# Fitting a nanobody to an acidic, helical site on an ester cyclase

This site on an ester cyclase from Haloarchaeobius posed a problem of mixed chemistry: its helices carried hydrophobic side chains close to charged, mostly acidic ones. A binder had to cover the former without stranding the latter away from water or a polar partner.

Target sequence: MATELRVGERSEHVAKKILARQAIQDVFVAGNLDRVDDLFTPDATLHLDCWGTGVTGRRALQRHVTRQHEIFSDCDVTVQSLVIDGDEAMAYCTMRGRHTGMLPVPGRGPFAPTGRIFQVPTVFRFRFDDDQIAEIWRLEDALGVGDQLGLDRRGPRDLVKSLAKTIREGFLRSGD

Starting nanobody sequence: EVQLVESGGGLVQAGGSLRLSCVASGIELRRKMLAWYRQPPGNERDWVATILRRLWDYADSVKGRFTVSRDNAKNTLYLQMNSLEPEDTATYYCWDNQDKIWGQGTLVTVSS

The two are predicted to dock like this:
């Protein structure tokens, strides 16, 4: 009885580890949107900051992932550690990507693709409900991304050049 | 009464194959998170494979050799084990994660 209860608790940890790993690797990194209905509750909420910014619902989550892959390509992840406590999990990850799309940054303006690769730590926190993920918190090293993409070395002239390039490319695609 | 009953274990030579079955009664397995675990002699129970709706995952030691599947009409979870190795020797258990139910186990012995 006690041994079976302890094994049952470890089995619940395995289930949560599988959900967390597949959410990170298949959805957020690979962009496999078909997995969203299997991994997430219908009203799952992704929290992007401590100010209430986020998305709620499977469809909104899918749109968010799509937008991220329009900005970054060749994404990859190493899950360094993953710990379970109760109905929650936390994963410390190393995230990689290439900056191939337009990157909006509030207050600093959009940045044109740099083509550069970034590799930064990222933390995911999950809360589970009925063998699905109900809440996700994602914390990324945004300053590290900016540094590795060269955005912190860009002056006003570089921003103007980036905007001019974006306008030219948009004009050629839409205005012809 | 709610039960999970494993069968299909036995003695097999290294390189051989076995198919384990886990038949449920008193509950339906459809759409549930189900898993196979194994307990080698003198050791703790280790995760082998999980099926969750349309998702599958396997322990690294069995990837490419084992396949988990489910037949909802027969209310049965399966584990197809190919290219068996002596290290696969264990008592195999099925697990219903949603209902927190273990089967009684079926012994697999792989001889060298």
């Amino acid at each position: 009885m006690a041994t079976e209860l302890r094994v049952g608790e470890r089995s619940e940890h395995v289930a949560k580890k599988i959900l967390a790993r597949q959410a990170i690797q298949d959805v957020f990194v690979a962009g496999n949107l078909d997995r969203v209905d299997d991994l997430f509750t219908p009203d799952a909420t992704l929290h992007l900051d401590c100010w209430g910014t986020g998305v709620t619902g499977r469809r909104a989550l899918q749109r968010h992932v799509t937008r991220q892959h329009e900005i970054f390509s060749d994404c990859d992840v190493t899950v360094q550690s993953l710990v379970i406590d109760g109905d929650e999990a936390m994963a410390y990850c190393t995230m990689r990507g290439r900056h191939t799309g337009m990157l909006p940054v509030p207050g600093r303006g959009p940045f044109a693709p740099t083509g550069r690769i970034f590799q930064v730590p990222t933390v995911f926190r999950f809360r589970f409900d009925d063998d699905q993920i109900a809440e996700i918190w994602r914390l990324e090293d945004a300053l590290g991304v900016g540094d590795q993409l060269g955005l912190d070395r860009r002056g006003p002239r570089d921003l103007v050049k980036s905007l001019a390039k974006t306008i030219r490319e948009g004009f050629l695609r839409s205005g012809d | 009464e709610v039960q999970l009953v494993e069968s299909g274990g036995g003695l097999v030579q290294a390189g051989g194959s076995l198919r384990l079955s886990c038949v449920a009664s008193g509950i339906e397995l459809r759409r549930k998170m189900l898993a196979w675990y194994r307990q080698p002699p003198g050791n703790e129970r280790d995760w082998v494979a999980t099926i969750l709706r349309r998702l599958w995952d396997y322990a690294d030691s069995v990837k490419g050799r084992f396949t988990v599947s489910r037949d909802n009409a027969k209310n049965t979870l399966y584990l197809q084990m190919n290219s068996l190795e002596p290290e696969d020797t264990a008592t195999y258990y099925c697990w219903d994660n949603q209902d927190k139910i273990w089967g009684q186990g079926t012994l697999v012995t792989v001889s060298s």

Numbering runs sequentially along each chain, not by an antibody scheme. All structures and binding outcomes were computed, and none was measured.

In the starting model, the binder's framework lay against target Val7, Arg10, Ser11 and Val14. Its CDR2 loop reached from target Ile18 to Leu39, while CDR3 met target Glu12 and Asp131. Each design was built on, and compared with, the best design so far.

## Arginine 53 to asparagine, leucine 55 to tyrosine

In CDR2, Arg53 rested on target Asp38, and Leu55 on target Gln22, Arg35 and Leu39. This design's predicted affinity decreased. No reliable pose emerged, leaving the cause open, though removing a positive charge beside an aspartate may have contributed.

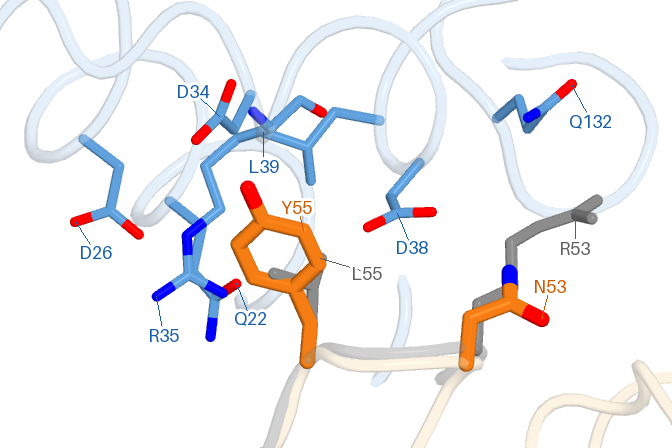
Arginine 53 to asparagine and leucine 55 to tyrosine, overlaid on the earlier pose near target Gln22, Arg35 and Asp38, with old side chains gray, new ones orange and target residues blue. Dashes in these pictures mark polar contacts in a single prediction; the text goes by what most predictions agree on, which may be fewer bonds.

## Leucine 52 to phenylalanine, arginine 54 to leucine, leucine 55 to proline

Binder Leu52 grazed target Leu19 and Asp38, Arg54 grazed target Asp34 and Arg35, and Leu55 kept its starting contacts. The predicted binding verdict was unfavorable. The model could not place this design confidently; added bulk, lost charge or proline's backbone constraint could each have disturbed CDR2.

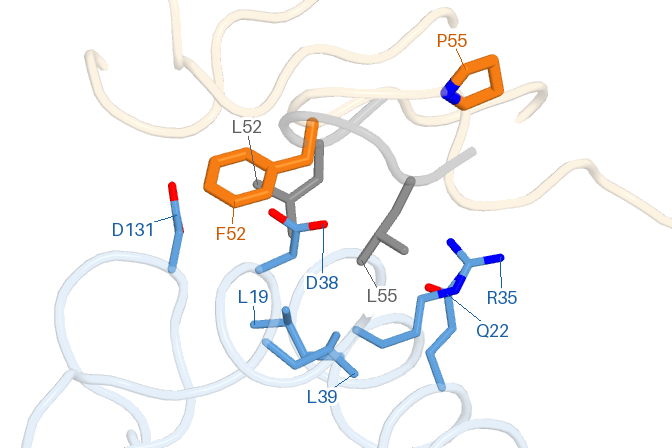
Leucine 52 to phenylalanine and leucine 55 to proline, overlaid on the earlier pose near target Leu19, Gln22 and Leu39.

## Threonine 50 to alanine, aspartate 57 to glutamate

Both CDR2 residues lay against target Ile18. Computed binding strength shrank, and the pose became uncertain. Shortening one side chain while lengthening the other may have spoiled the fit around that isoleucine.

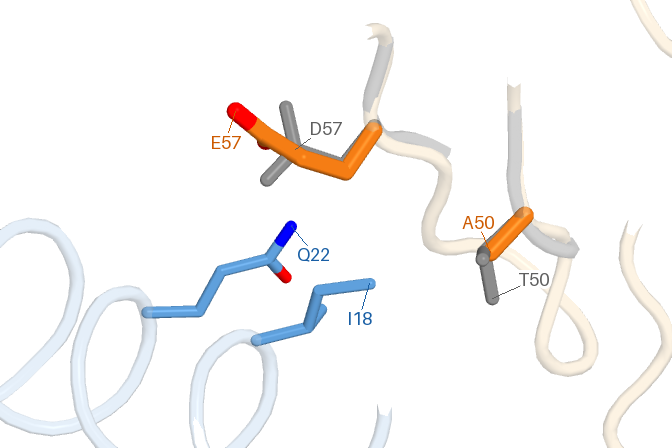
Threonine 50 to alanine and aspartate 57 to glutamate, overlaid on the earlier pose beside target Ile18 and Gln22.

## Arginine 54 to leucine

Binder Arg54 only brushed target Asp34 and Arg35. Modelling this lone mutation suggested poorer binding, with no dependable pose. Such light contacts did not explain the loss, but arginine's charge may have suited the nearby target aspartates.

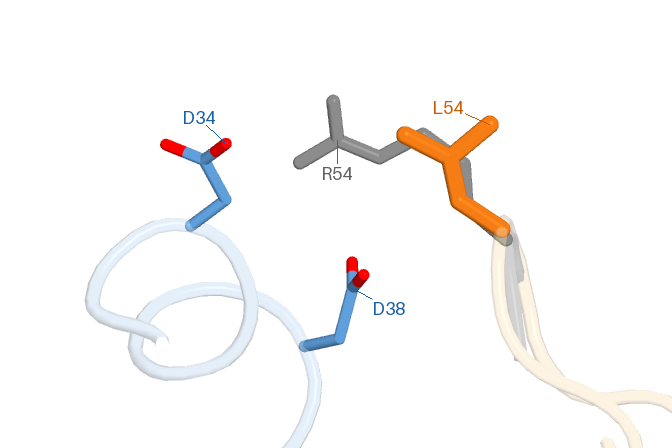
Arginine 54 to leucine, overlaid on the earlier pose near target Asp34 and Asp38.

## Methionine 33 to alanine, glutamine 98 to lysine

Met33 in CDR1 sat on target Ala15, and Gln98 in CDR3 skimmed target Asp131. Together, the mutations were predicted to favor binding, and both were kept.

Ala33 settled against target Asp131 with a backbone hydrogen bond, and Lys98 formed a salt bridge with target Asp130. A smaller side chain and a complementary charge plausibly brought the binder closer to this acidic loop, though their contributions could not be separated.

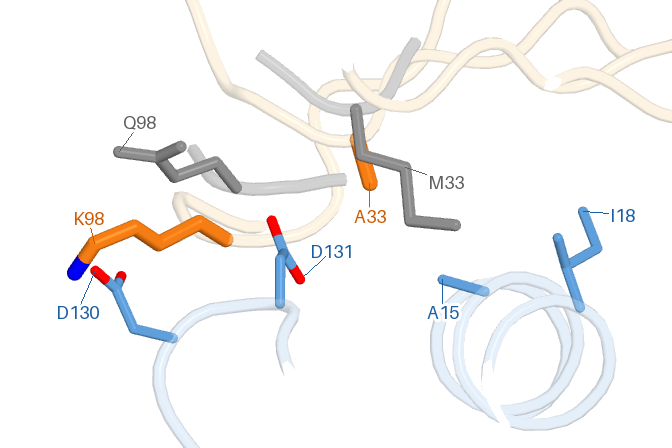
Methionine 33 to alanine and glutamine 98 to lysine, with target Ala15, Asp130 and Asp131.

## Leucine 52 to isoleucine

Binder Leu52 now leaned on target Leu19. The predicted result was a large improvement, and the mutation was carried forward.

Ile52 contacted target Ala15, Ile18 and Leu19. Nearby, binder Trp56 gained a backbone hydrogen bond to target Gln22, which Leu55 stopped touching. Isoleucine is the same size as leucine but branches nearer the backbone, a shape that probably fitted this hydrophobic patch better.

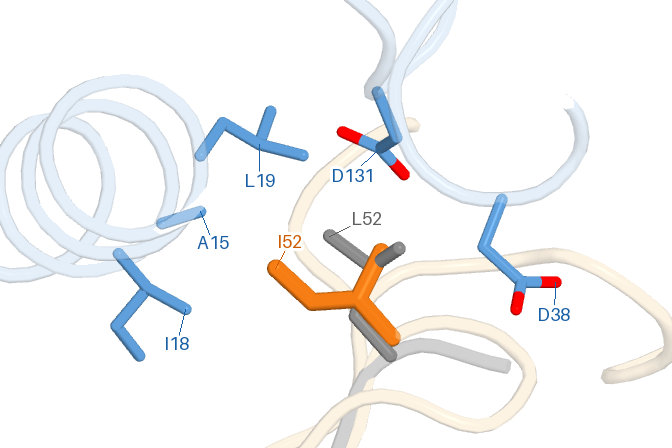
Leucine 52 to isoleucine, with target Ala15, Ile18 and Leu19.

## Threonine 50 to aspartate, aspartate 57 to asparagine

Both binder residues still bordered target Ile18. Predicted affinity decreased sharply, and no convincing pose was found. Putting a carboxylate at position 50, against a hydrophobic surface, may have been costly, although the second mutation could also have mattered.

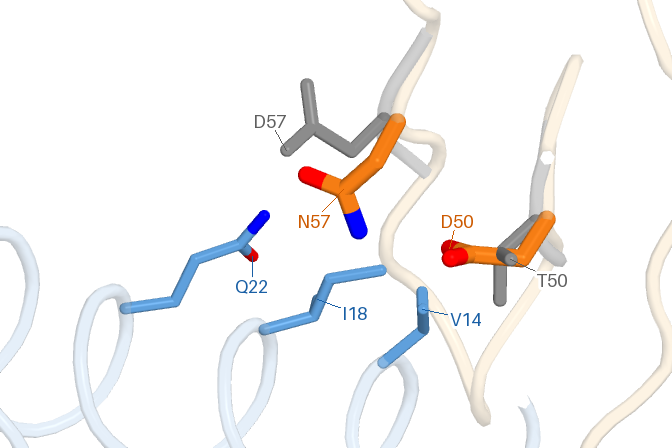
Threonine 50 to aspartate and aspartate 57 to asparagine, overlaid on the earlier pose near target Val14 and Ile18.

## Lysine 32 to arginine, leucine 34 to threonine, leucine 55 to tyrosine

In CDR1, Lys32 grazed target Asp131 and Leu34 had no consistent contact; in CDR2, Leu55 now rested on target Asp38 and Leu39. The computed verdict was favorable, and all three mutations were retained.

Tyr55 lay against target Ile18, Gln22 and Leu39 and hydrogen-bonded to target Asp26 and Arg35, its ring and hydroxyl suiting the mixed surface. Arg32 and Thr34 added no contacts. The framework also shifted: binder Tyr37 gained hydrogen bonds to the backbone of target Val7 and Gly8, while binder Arg45 left Val7 and Arg10.

Tyrosine offered the likeliest explanation, but was never tested alone. Its earlier loss, alongside Asn53 and before Ile52, suggested that context mattered.

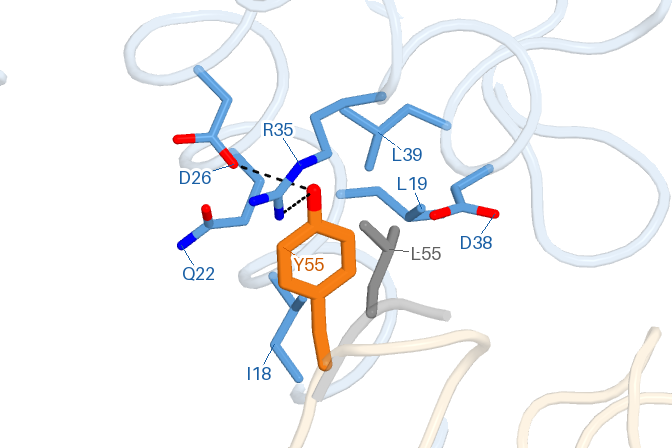
Leucine 55 to tyrosine, with target Ile18, Gln22, Asp26, Arg35 and Leu39.

## Isoleucine 52 to phenylalanine, aspartate 57 to phenylalanine, asparagine 97 to histidine

Binder Ile52 contacted target Ile18, Leu19 and Asp131, while Asp57 brushed target Val14 and Ile18. Asn97 in CDR3 hydrogen-bonded to target Ser11 and touched Glu12. Expected binding strength shrank greatly, leaving no trustworthy pose. The new rings may have crowded the helix or displaced asparagine's hydrogen bonds.

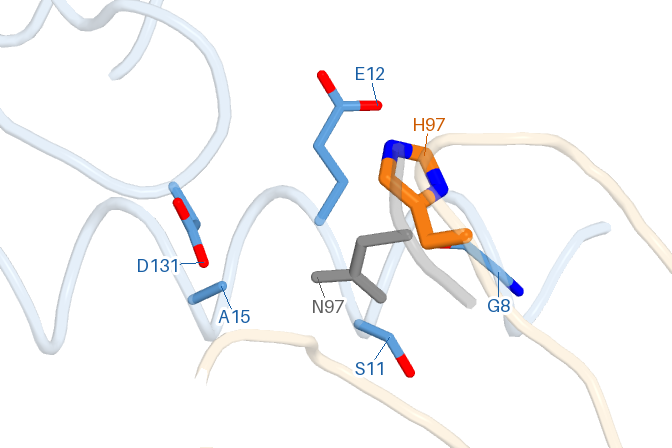
Asparagine 97 to histidine, with target Ser11 and Glu12.

## Threonine 50 to valine, tryptophan 56 to phenylalanine, lysine 100 to serine

Binder Thr50 now hydrogen-bonded to target Ser11 and touched Val14. Trp56 skimmed target Ile18, and Lys100 in CDR3 formed a salt bridge with target Glu12. Modelling suggested much poorer binding.

Val50 touched target Ser11 and Val14 but lacked a hydroxyl for the hydrogen bond. Ser100 lost the salt bridge, while Phe56 remained peripheral. The missing polar interactions were plausible causes, though neither was isolated.

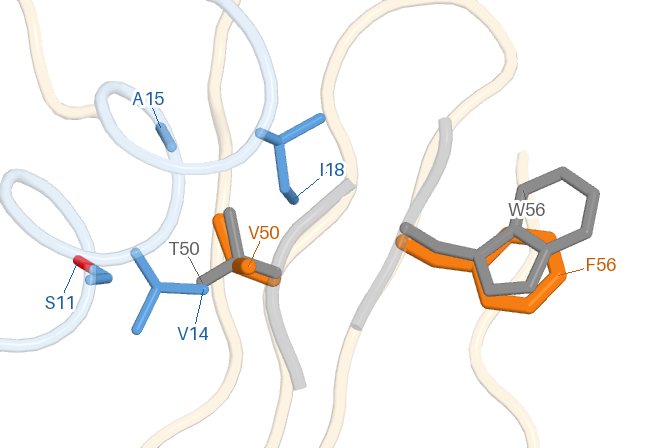
Threonine 50 to valine and tryptophan 56 to phenylalanine, with target Ser11, Val14 and Ile18.

## Alanine 33 to lysine, isoleucine 52 to leucine, arginine 54 to isoleucine

Binder Ala33 held target Asp131, and Ile52 covered target Ile18 and Leu19. Arg54 now formed a salt bridge with target Asp38, despite lying near the like charge of target Arg35. These mutations were predicted to disfavor binding strongly, and gave no settled pose. The loss was consistent with the single mutations at 52 and 54; a long lysine at 33 may have added crowding.

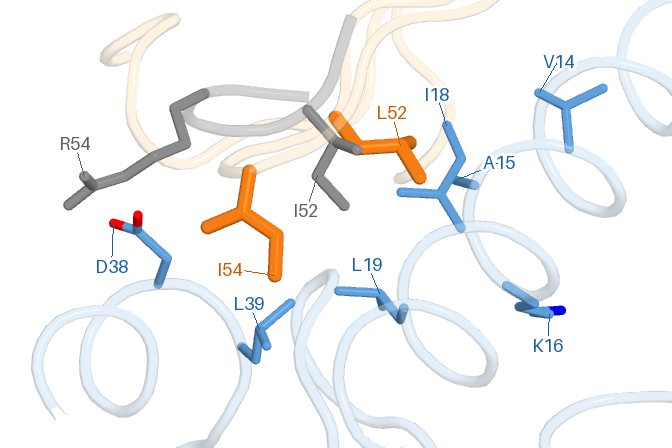
Isoleucine 52 to leucine and arginine 54 to isoleucine, overlaid on the earlier pose near target Ile18, Leu19 and Asp38.

## Lysine 100 to arginine

Binder Lys100 paired with target Glu12. The predicted result was a neutral change, and lysine stayed. Arg100 made the same salt bridge, suggesting that either positive side chain could serve.

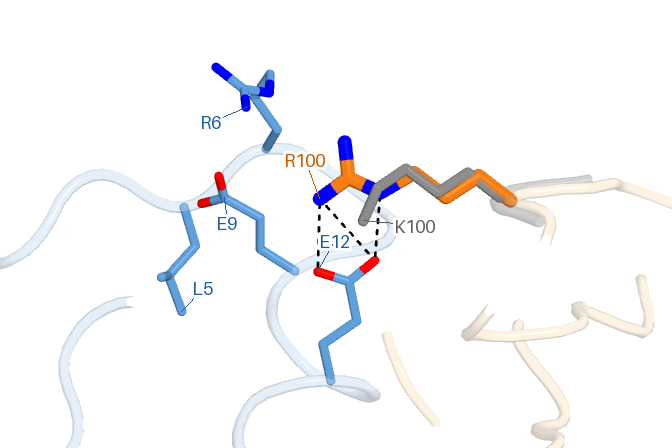
Lysine 100 to arginine, with target Glu9 and Glu12.

## Isoleucine 52 to valine, lysine 98 to arginine

Binder Ile52 contacted target Ile18, Leu19 and Asp131, and Lys98 paired with target Asp130. Predicted affinity was roughly maintained, and the best design so far stood.

Val52, branched like isoleucine, covered target Ala15, Ile18 and Leu19. Arg98 formed salt bridges with target Asp130 and Asp131. Both apparently preserved the useful chemistry, although a gain at one position could have masked a loss at the other.

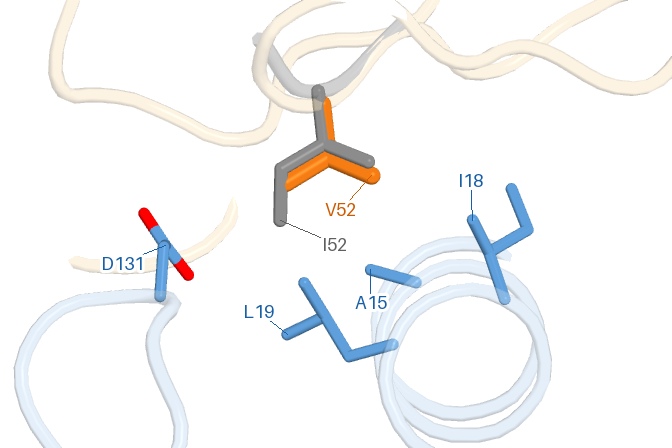
Isoleucine 52 to valine, with target Ala15, Ile18 and Leu19.

## Arginine 53 to tyrosine, aspartate 57 to proline, asparagine 97 to phenylalanine

Binder Arg53 rested on target Asp38, Asp57 grazed target Val14 and Ile18, and Asn97 hydrogen-bonded to target Ser11. The computed verdict was strongly unfavorable, with no reliable pose. Phenylalanine could not replace asparagine's side-chain hydrogen bonding, but lost charge or a proline-distorted CDR2 were also possible causes.

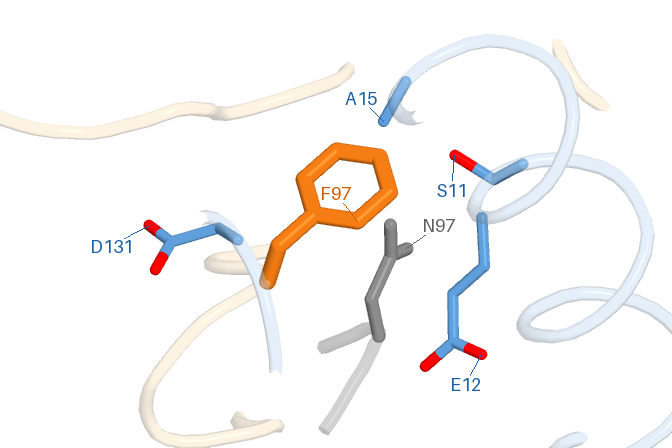
Asparagine 97 to phenylalanine, with target Ser11 and Glu12.

## Isoleucine 52 to tyrosine, lysine 98 to tyrosine

Binder Ile52 sat on target Ile18 and Leu19, and Lys98 bridged to target Asp130. Predicted binding strength fell steeply, and the design could not be positioned confidently. A ring at 52 may have been too large, while tyrosine at 98 gave up the positive charge.

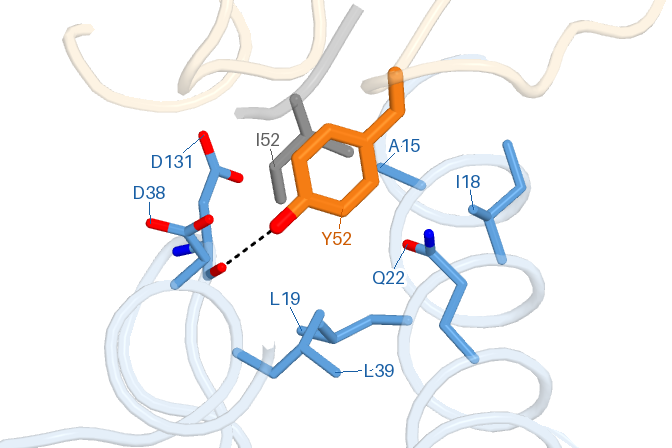
Isoleucine 52 to tyrosine, with target Ala15, Ile18 and Leu19.

## What this target wants from a binder

The best design overall carried Arg32, Ala33, Thr34, Ile52, Tyr55 and Lys98. It had a confidently modelled interface and was predicted to bind far better than the starting nanobody.

Final sequence: EVQLVESGGGLVQAGGSLRLSCVASGIELRRRATAWYRQPPGNERDWVATIIRRYWDYADSVKGRFTVSRDNAKNTLYLQMNSLEPEDTATYYCWDNKDKIWGQGTLVTVSS

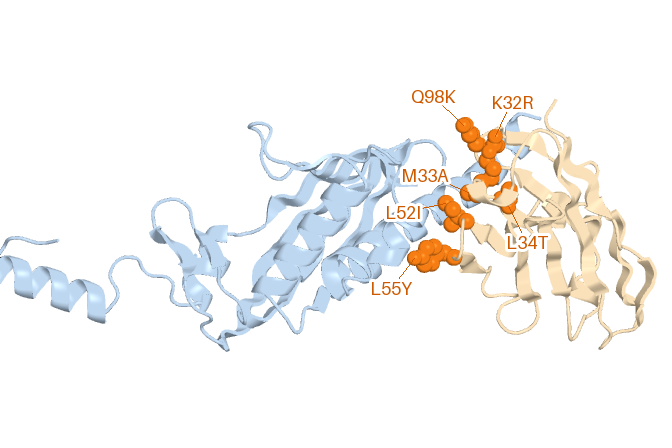
The final complex, with the target pale blue, the binder pale orange and side chains that differ from the start as orange spheres.

The predictions favored a compact hydrophobic residue branched near the backbone at binder position 52, against target Ile18 and Leu19: isoleucine, or possibly valine. Beside it, the favored design used Tyr55 to combine packing with hydrogen bonds to target Asp26 and Arg35, and a small Ala33 against target Asp131.

They also favored positive side chains facing target carboxylates: arginine at 53 and 54 near Asp38, and lysine or arginine at 98 and 100, near Asp130 and Glu12 respectively. Binder Thr50 and Asn97 supplied hydrogen bonds to target Ser11, while the untested Tyr37, Arg45, Trp47, Trp95 and Trp102 held the target's first helix.

Designs were predicted to bind worse when they put rings at 52 or 97, introduced proline into CDR2, replaced Thr50 or Asp57, or removed those positive charges. Most of these warnings came from combined mutations; only the preferences for isoleucine over leucine at 52 and arginine over leucine at 54 were isolated.